# A helical minibinder against archaeal ribosomal protein uL11

The target is a protein containing the C-terminal domain of large ribosomal subunit protein uL11, from a Candidatus Aenigmatarchaeota archaeon. Its site spans the N-terminal residues, a largely hydrophobic loop and neighbouring lysine-rich helices, which a 63-residue binder meets with two helices of its own.

Target sequence: MTKTSALILKELGIEVAKITEEDKSKGKTSVGNLSMEQVVKIAKEKQKELLVKDLKKIVKMVLGTCNSMNGVLVENKRPKDVIKEVEEGKWDEIIKA

Starting binder: PSFDDILDAAMDILNKILEILIKLVKKESGGDPKAIKLVKKIIQKAQDKVFDIMDEYMKKNMQ

Structure prediction before any mutation:
Amino acid sequence: MTKTSALILKELGIEVAKITEEDKSKGKTSVGNLSMEQVVKIAKEKQKELLVKDLKKIVKMVLGTCNSMNGVLVENKRPKDVIKEVEEGKWDEIIKA
Amino acid sequence: PSFDDILDAAMDILNKILEILIKLVKKESGGDPKAIKLVKKIIQKAQDKVFDIMDEYMKKNMQ
């Protein structure tokens, strides 16, 4: 199964999610930002390798992976905050069952 | 291990178990559709459960 973090890095166009000591000295706090459209795209790719029907579950797992990756934002926010928005139904139209 | 390492490994194991169970159904019954459907349902429920557990883990560790 393709790693979720690898799909995220590919979508961001970077090889690694790392904020180096040089980056920190320049005030850099993030390595990239995903839109929810990109998150759903990744979730649909993962869904092809699974029997799970609920795309929303997979979307939350992609966001969870983003949150564990150093400096990855979603919708210019912390991925954990976007997870709450998903649970509240804010993104249901883009996450079509 | 990272969040996606745990999740993806659990799903890889379940997919391998699915493959093995499908092979057994084919060997024992020639691919009885009811048995194949049951095996897929078992694995689907297991995958759903893994997502539920990982969701609980996220809620504890991100809040």

All structures and outcomes here are computed, with no assay behind them. Each variant is built from and compared with the incumbent, the best design so far.

## The target's loop and Met61 patch

Asn15→Phe is predicted to bind worse. The binder's Asn15 hydrogen-bonds to the backbone of target Glu49. A phenyl ring cannot make that bond and only grazes target Met1 and Glu49, so it probably offers little in exchange.

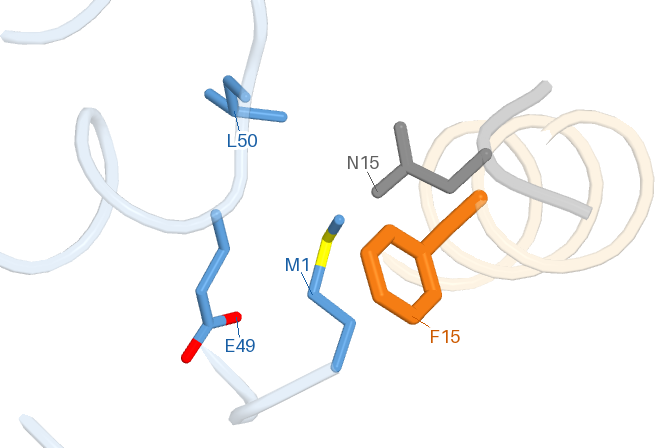
Asn15→Phe beside target Met1, Glu49 and Leu50, with the old side chain gray, the new one orange and target residues blue. The close-ups each come from a single predicted structure, whose polar contacts are dashed; the description keeps to bonds found in a majority of the models.

With Phe51→Leu, predicted affinity rises, and this variant becomes the incumbent. The binder's Phe51 lies against target Leu50, Val52, Lys57, Ile58 and Met61, whereas leucine keeps only Val52, Lys57 and Met61. The smaller side chain may let the helix settle more comfortably despite touching less.

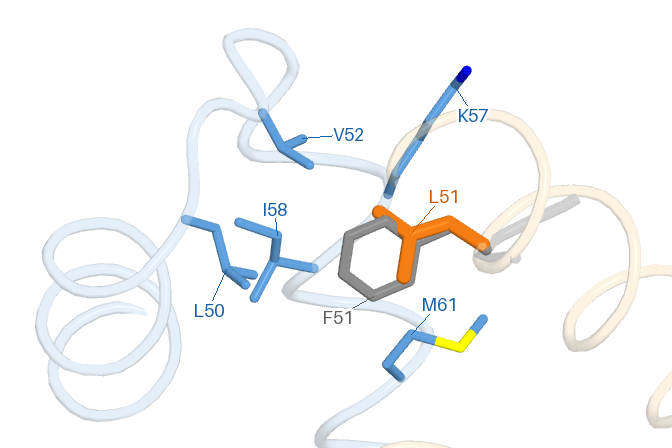
Phe51→Leu among target Leu50, Val52, Lys57, Ile58 and Met61.

Asp48→Glu/Leu51→Phe/Asp55→Glu is a far poorer predicted binder. Glu48 gains packing on target Val52, the restored ring reaches Leu50 and Ile58 again, and Glu55 keeps the salt bridge to target Lys60. However, binder Met54 loses target Met61. Undoing the previous gain plausibly contributes, but the three effects cannot be separated.

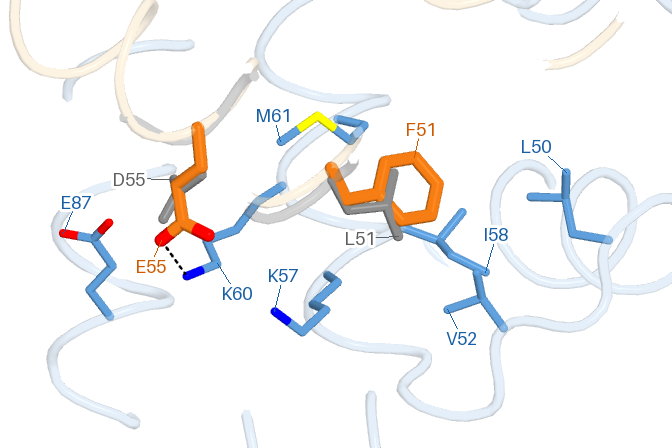
Leu51→Phe and Asp55→Glu near target Leu50, Val52, Lys57, Ile58, Lys60, Met61 and Glu87.

## The binder's tail and the target's charged edges

Gln63→His leaves predicted affinity essentially unchanged. Either side chain at the binder's tip merely brushes target Lys80.

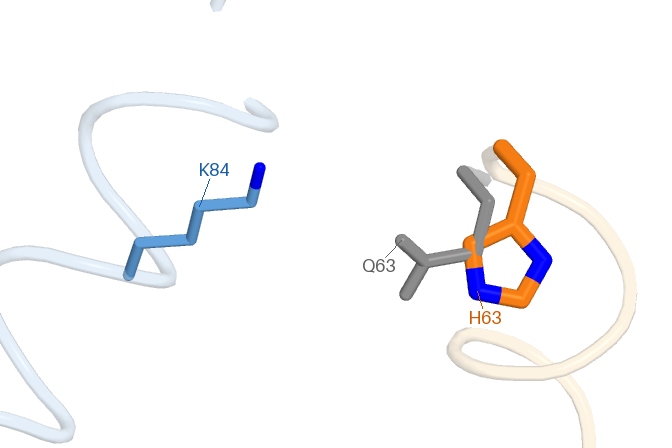
Gln63→His with target Lys84.

Predicted affinity falls sharply with Asp55→Gln. The binder's Asp55 forms a salt bridge with target Lys60, although it also sits near the like-charged Glu87. Neutral glutamine only rests against Lys60, and binder Phe3 and Met54 both lose target Met61. The short, charged side chain seems to be worth more than the nearby repulsion costs.

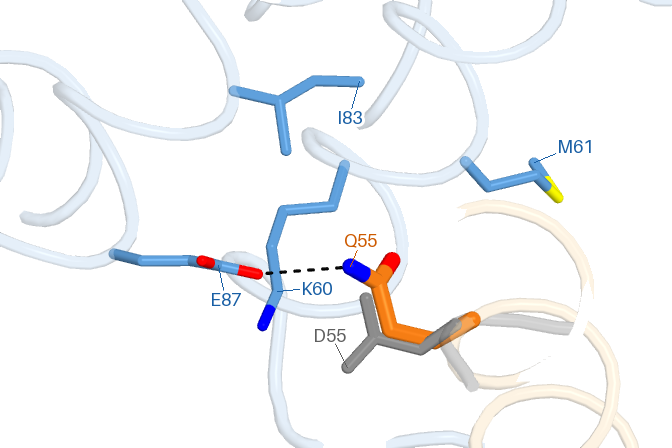
Asp55→Gln beside target Lys60, Met61, Ile83 and Glu87.

Asp5→Asn/Leu7→Arg/Met11→Lys is predicted to bind much worse, and cannot be placed reliably on the target. In the incumbent, Asp5 pairs with target Lys3, Leu7 covers Met61, and Met11 lies on Met1 and Leu50. Removing an acid and putting positive charges on hydrophobic contacts likely suits this lysine-rich site badly, though no single mutation can be blamed.

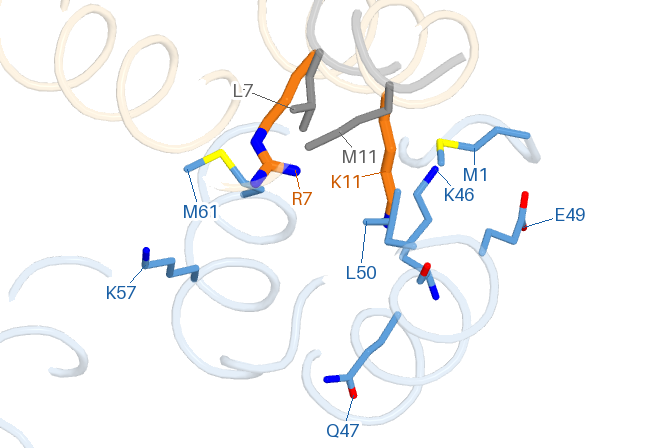
Met11→Lys and Leu7→Arg, laid onto the earlier design's pose, near target Met1, Lys46, Leu50, Lys57 and Met61.

For Asp12→Ser/Lys40→Phe/Asp55→Phe, predicted affinity decreases. Ser12 loses the hydrogen bond to the backbone of target Met1, while Phe40 contacts target Leu51 as the lysine does. Phe55 spreads over target Lys60, Met61, Ile83 and Glu87 but cannot form a salt bridge, and binder Asp8 loses its bond to the backbone of target Thr4. The added packing apparently fails to repay these polar losses.

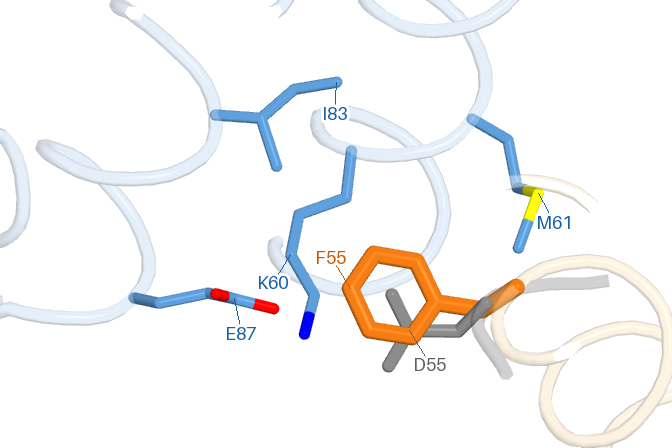
Asp55→Phe with target Lys60, Met61, Ile83 and Glu87.

Lys59→Asn makes no appreciable difference to predicted binding. It removes a positive charge near target Lys60, but the asparagine hardly reaches Glu87, and binder Met62 loses target Lys80. Any electrostatic relief appears small or offset.

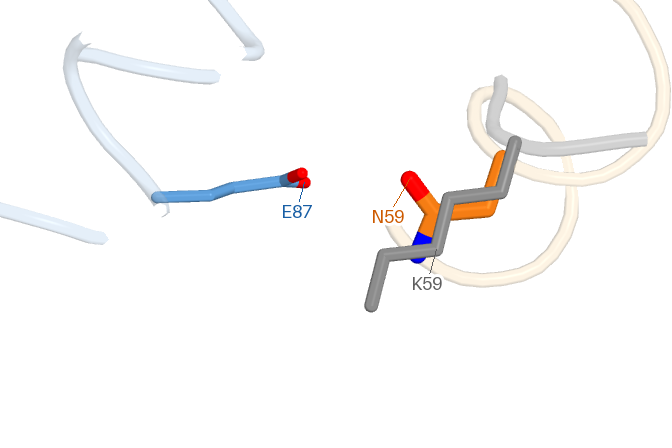
Lys59→Asn near target Glu87.

## Around target Leu51 and the N-terminus

Leu18→Trp is a poorer predicted binder. Both side chains contact target Leu51. Binder Gln44 gains a hydrogen bond to that residue's backbone, while binder Met62 loses target Lys80. These changes do not clearly explain the decline, though the rigid ring may fit awkwardly.

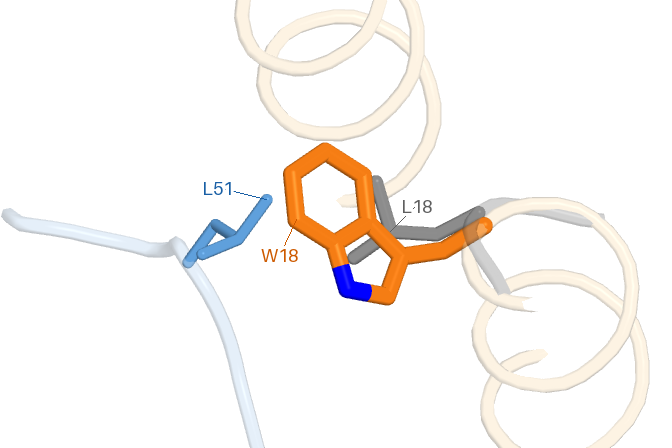
Leu18→Trp against target Leu51.

Predicted affinity falls with Asp4→Glu/Met11→Leu/Asp55→Asn. The longer Glu4 lies on target Gly64 and Thr65 and gives up the aspartate's hydrogen bonds to Ser5. Leu11 trades target Met1 for Met61, and Asn55 lacks the Lys60 salt bridge. Binder Asp5 also loses its pairing with target Lys3, so polar anchors disappear on both helices and the cost may be shared.

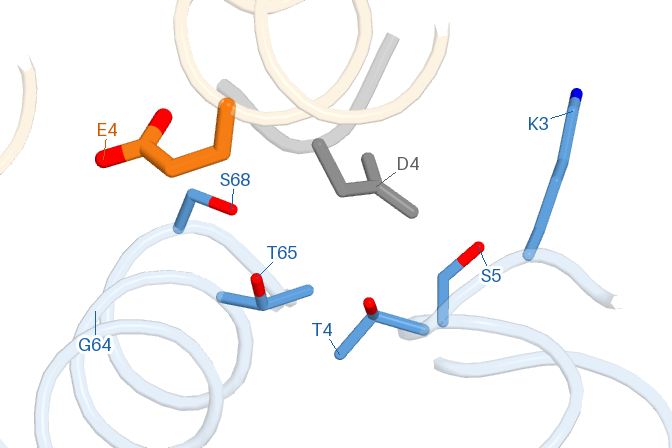
Asp4→Glu near target Lys3, Thr4, Ser5, Gly64, Thr65 and Ser68.

Lys40→Tyr is predicted to bind about as well as the incumbent. The ring replaces the lysine against target Leu51, suggesting that either can supply the nonpolar surface needed here.

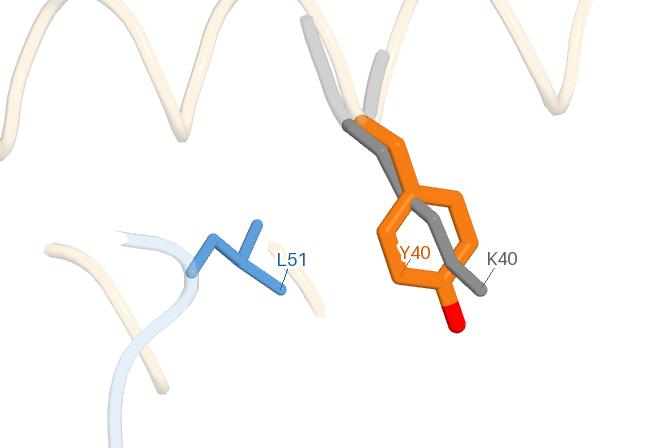
Lys40→Tyr against target Leu51.

The binder mutation Leu51→Ile is predicted to bind worse. Isoleucine touches the same target residues, Val52, Lys57 and Met61, while binder Gln44 gains target Lys53 and binder Met58 loses Lys60. Branching next to the backbone may alter how the helix sits. Together with the phenylalanine result, this suggests that shape matters here as well as hydrophobicity.

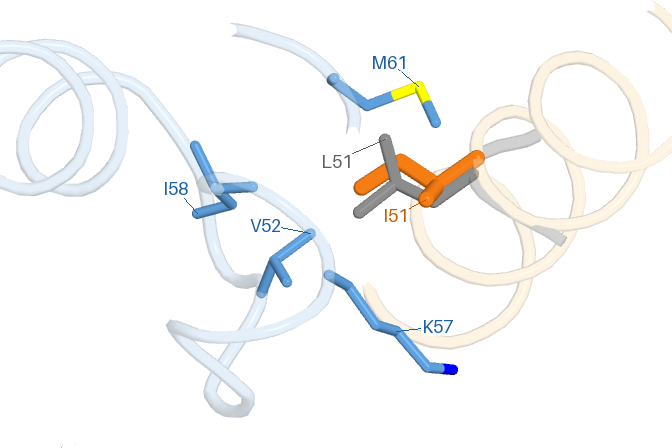
Leu51→Ile among target Val52, Lys57, Ile58 and Met61.

Predicted affinity increases with Ala10→Ser/Leu18→Arg/Ser29→Phe, and all three mutations pass into the new incumbent. Binder positions 10 and 29 make no lasting target contact before or after, and Arg18 lies on target Leu51 as the leucine does. Arginine's flexible stem may fit where tryptophan's ring does poorly, but the contacts do not explain the gain, and no mutation is tested alone.

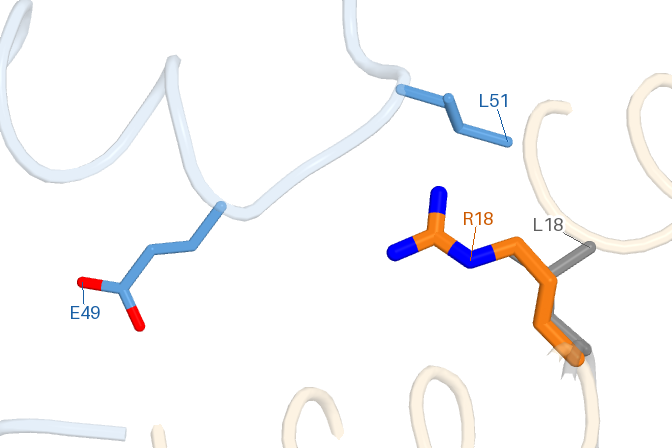
Leu18→Arg beside target Glu49 and Leu51.

## The binder's ends and helix faces

Ser2→Thr is a poorer predicted binder. The serine only skims target Lys3, and threonine makes no persistent contact. So faint a change hardly accounts for the result; an effect on the start of the binder's first helix is possible.

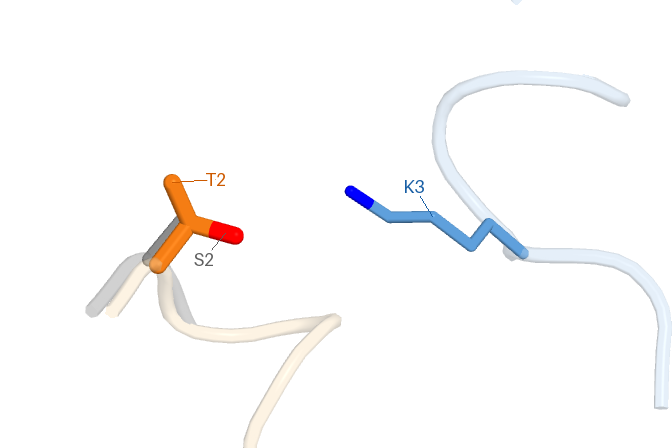
Ser2→Thr near target Lys3.

On the new incumbent, Gln63→His again leaves predicted affinity about level. A glancing contact with target Lys84 gives way to a backbone hydrogen bond with Lys80, which may count for little at a mobile chain end.

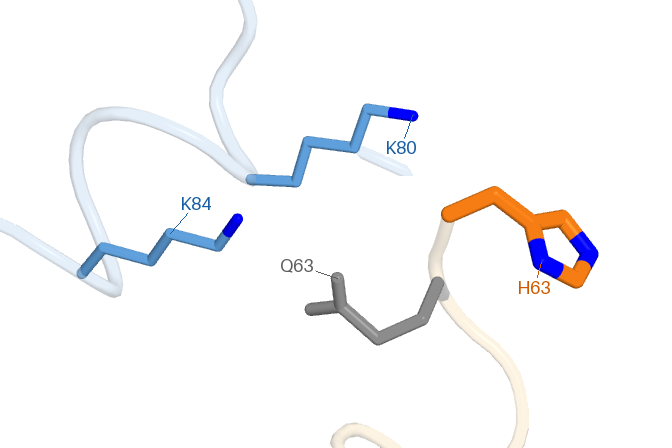
Gln63→His with target Lys80 and Lys84.

Ala46→Leu/Glu56→Lys/Gln63→His also has no clear effect on predicted binding. Binder positions 46 and 56 stay off the interface, and His63 holds no steady contact. Binder Met58 and Met62 both pick up target Ile83, and Met62 exchanges Gly64 for Lys80, with no net benefit.

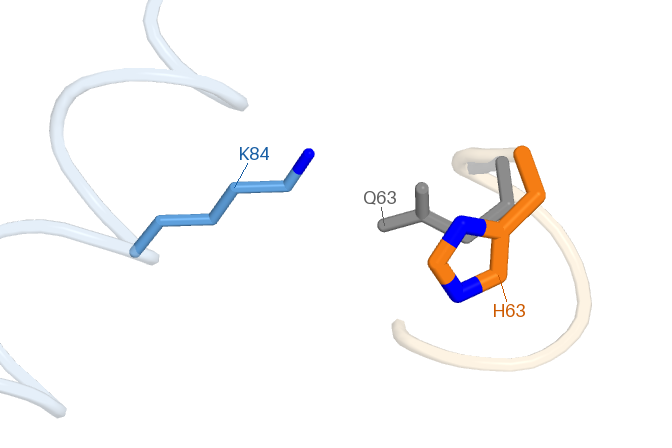
Gln63→His near target Lys84.

With Asp8→Gly/Gln47→Leu/Asp55→Glu, predicted affinity falls steeply. Glycine erases Asp8's hydrogen bonds to target Thr4 and its salt bridge to Lys46, and may weaken the helix. Leu47 touches target Val52 but loses the glutamine's bond to the backbone of target Leu51, from which binder Lys40 and Ile43 also separate. Glu55 retains the Lys60 salt bridge. The lost polar contacts are likely causes, although the extra length at position 55 could contribute.

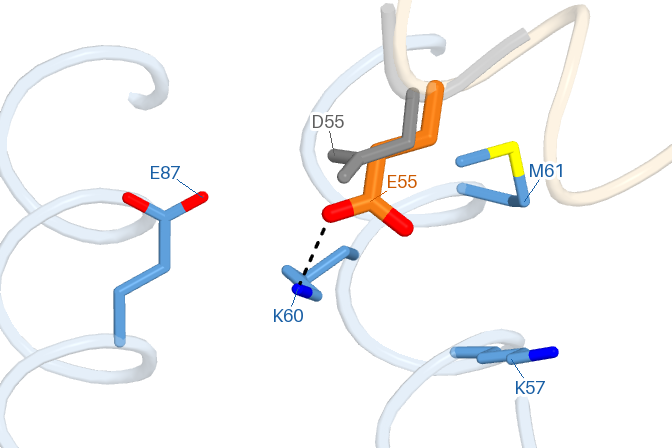
Asp55→Glu with target Lys57, Lys60, Met61 and Glu87.

Leu7→Lys/Leu51→Phe/Lys59→Arg is predicted to bind far worse, with no dependable binding orientation. It replaces both binder leucines that touch target Met61 and keeps a positive charge near Lys60. As in the earlier variant that could not be placed, position 7 becomes basic, which is suggestive but does not isolate the cause.

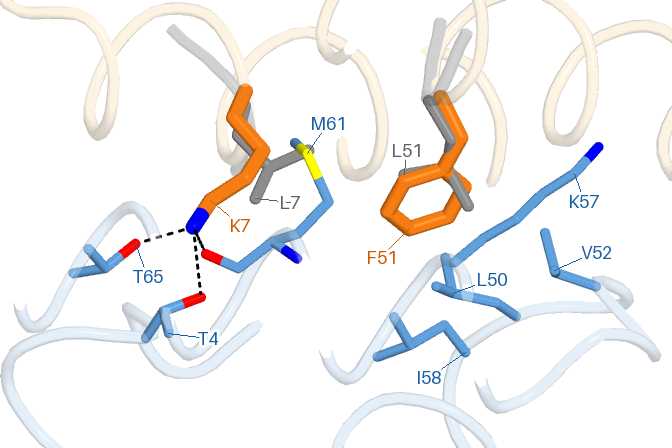
Leu51→Phe and Leu7→Lys near target Thr4, Leu50, Val52, Lys57, Ile58, Met61 and Thr65.

## What the site asks of a binder

The best design carries Ala10→Ser/Leu18→Arg/Ser29→Phe/Phe51→Leu. It is predicted to bind far better than the start, with a confidently modelled interface.

Final binder: PSFDDILDASMDILNKIREILIKLVKKEFGGDPKAIKLVKKIIQKAQDKVLDIMDEYMKKNMQ

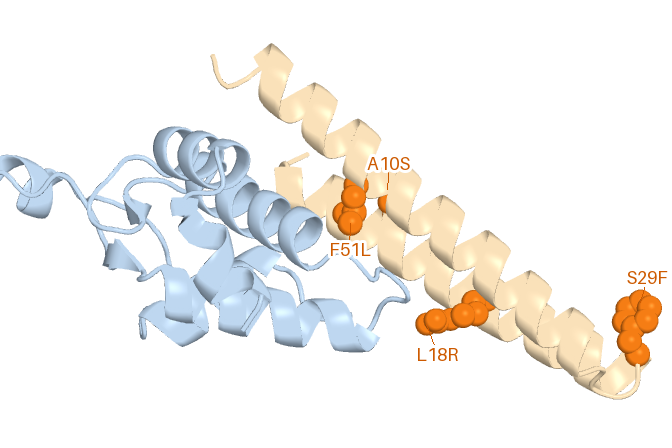
The final complex, with the target pale blue, the binder pale orange and side chains that differ from the start as orange spheres.

The predictions favor a hydrophobic centre, with binder Phe3, Leu7, Leu51 and Met54 around target Met61, and binder Met11 on target Met1 and Leu50. At binder position 51, leucine does better than either phenylalanine or isoleucine.

Around that centre they favor acids facing the target's lysines: binder Asp5 with Lys3, Asp8 with Lys46, Asp52 with Lys57 and Asp55 with Lys60. Every variant replacing Asp55 is a poorer predicted binder, though only glutamine is tested alone. Binder Asp4, Asp8, Asp12, Asn15 and Gln47 add hydrogen bonds to the target's backbone and appear worth keeping, with the most direct evidence for Asn15.

Binder positions 40, 59 and 63 tolerate the single mutations tried. The predictions discourage tryptophan at 18, threonine at 2, combinations that put positive charge into the hydrophobic centre, and giving up a hydrogen bond or salt bridge for a bulkier nonpolar side chain.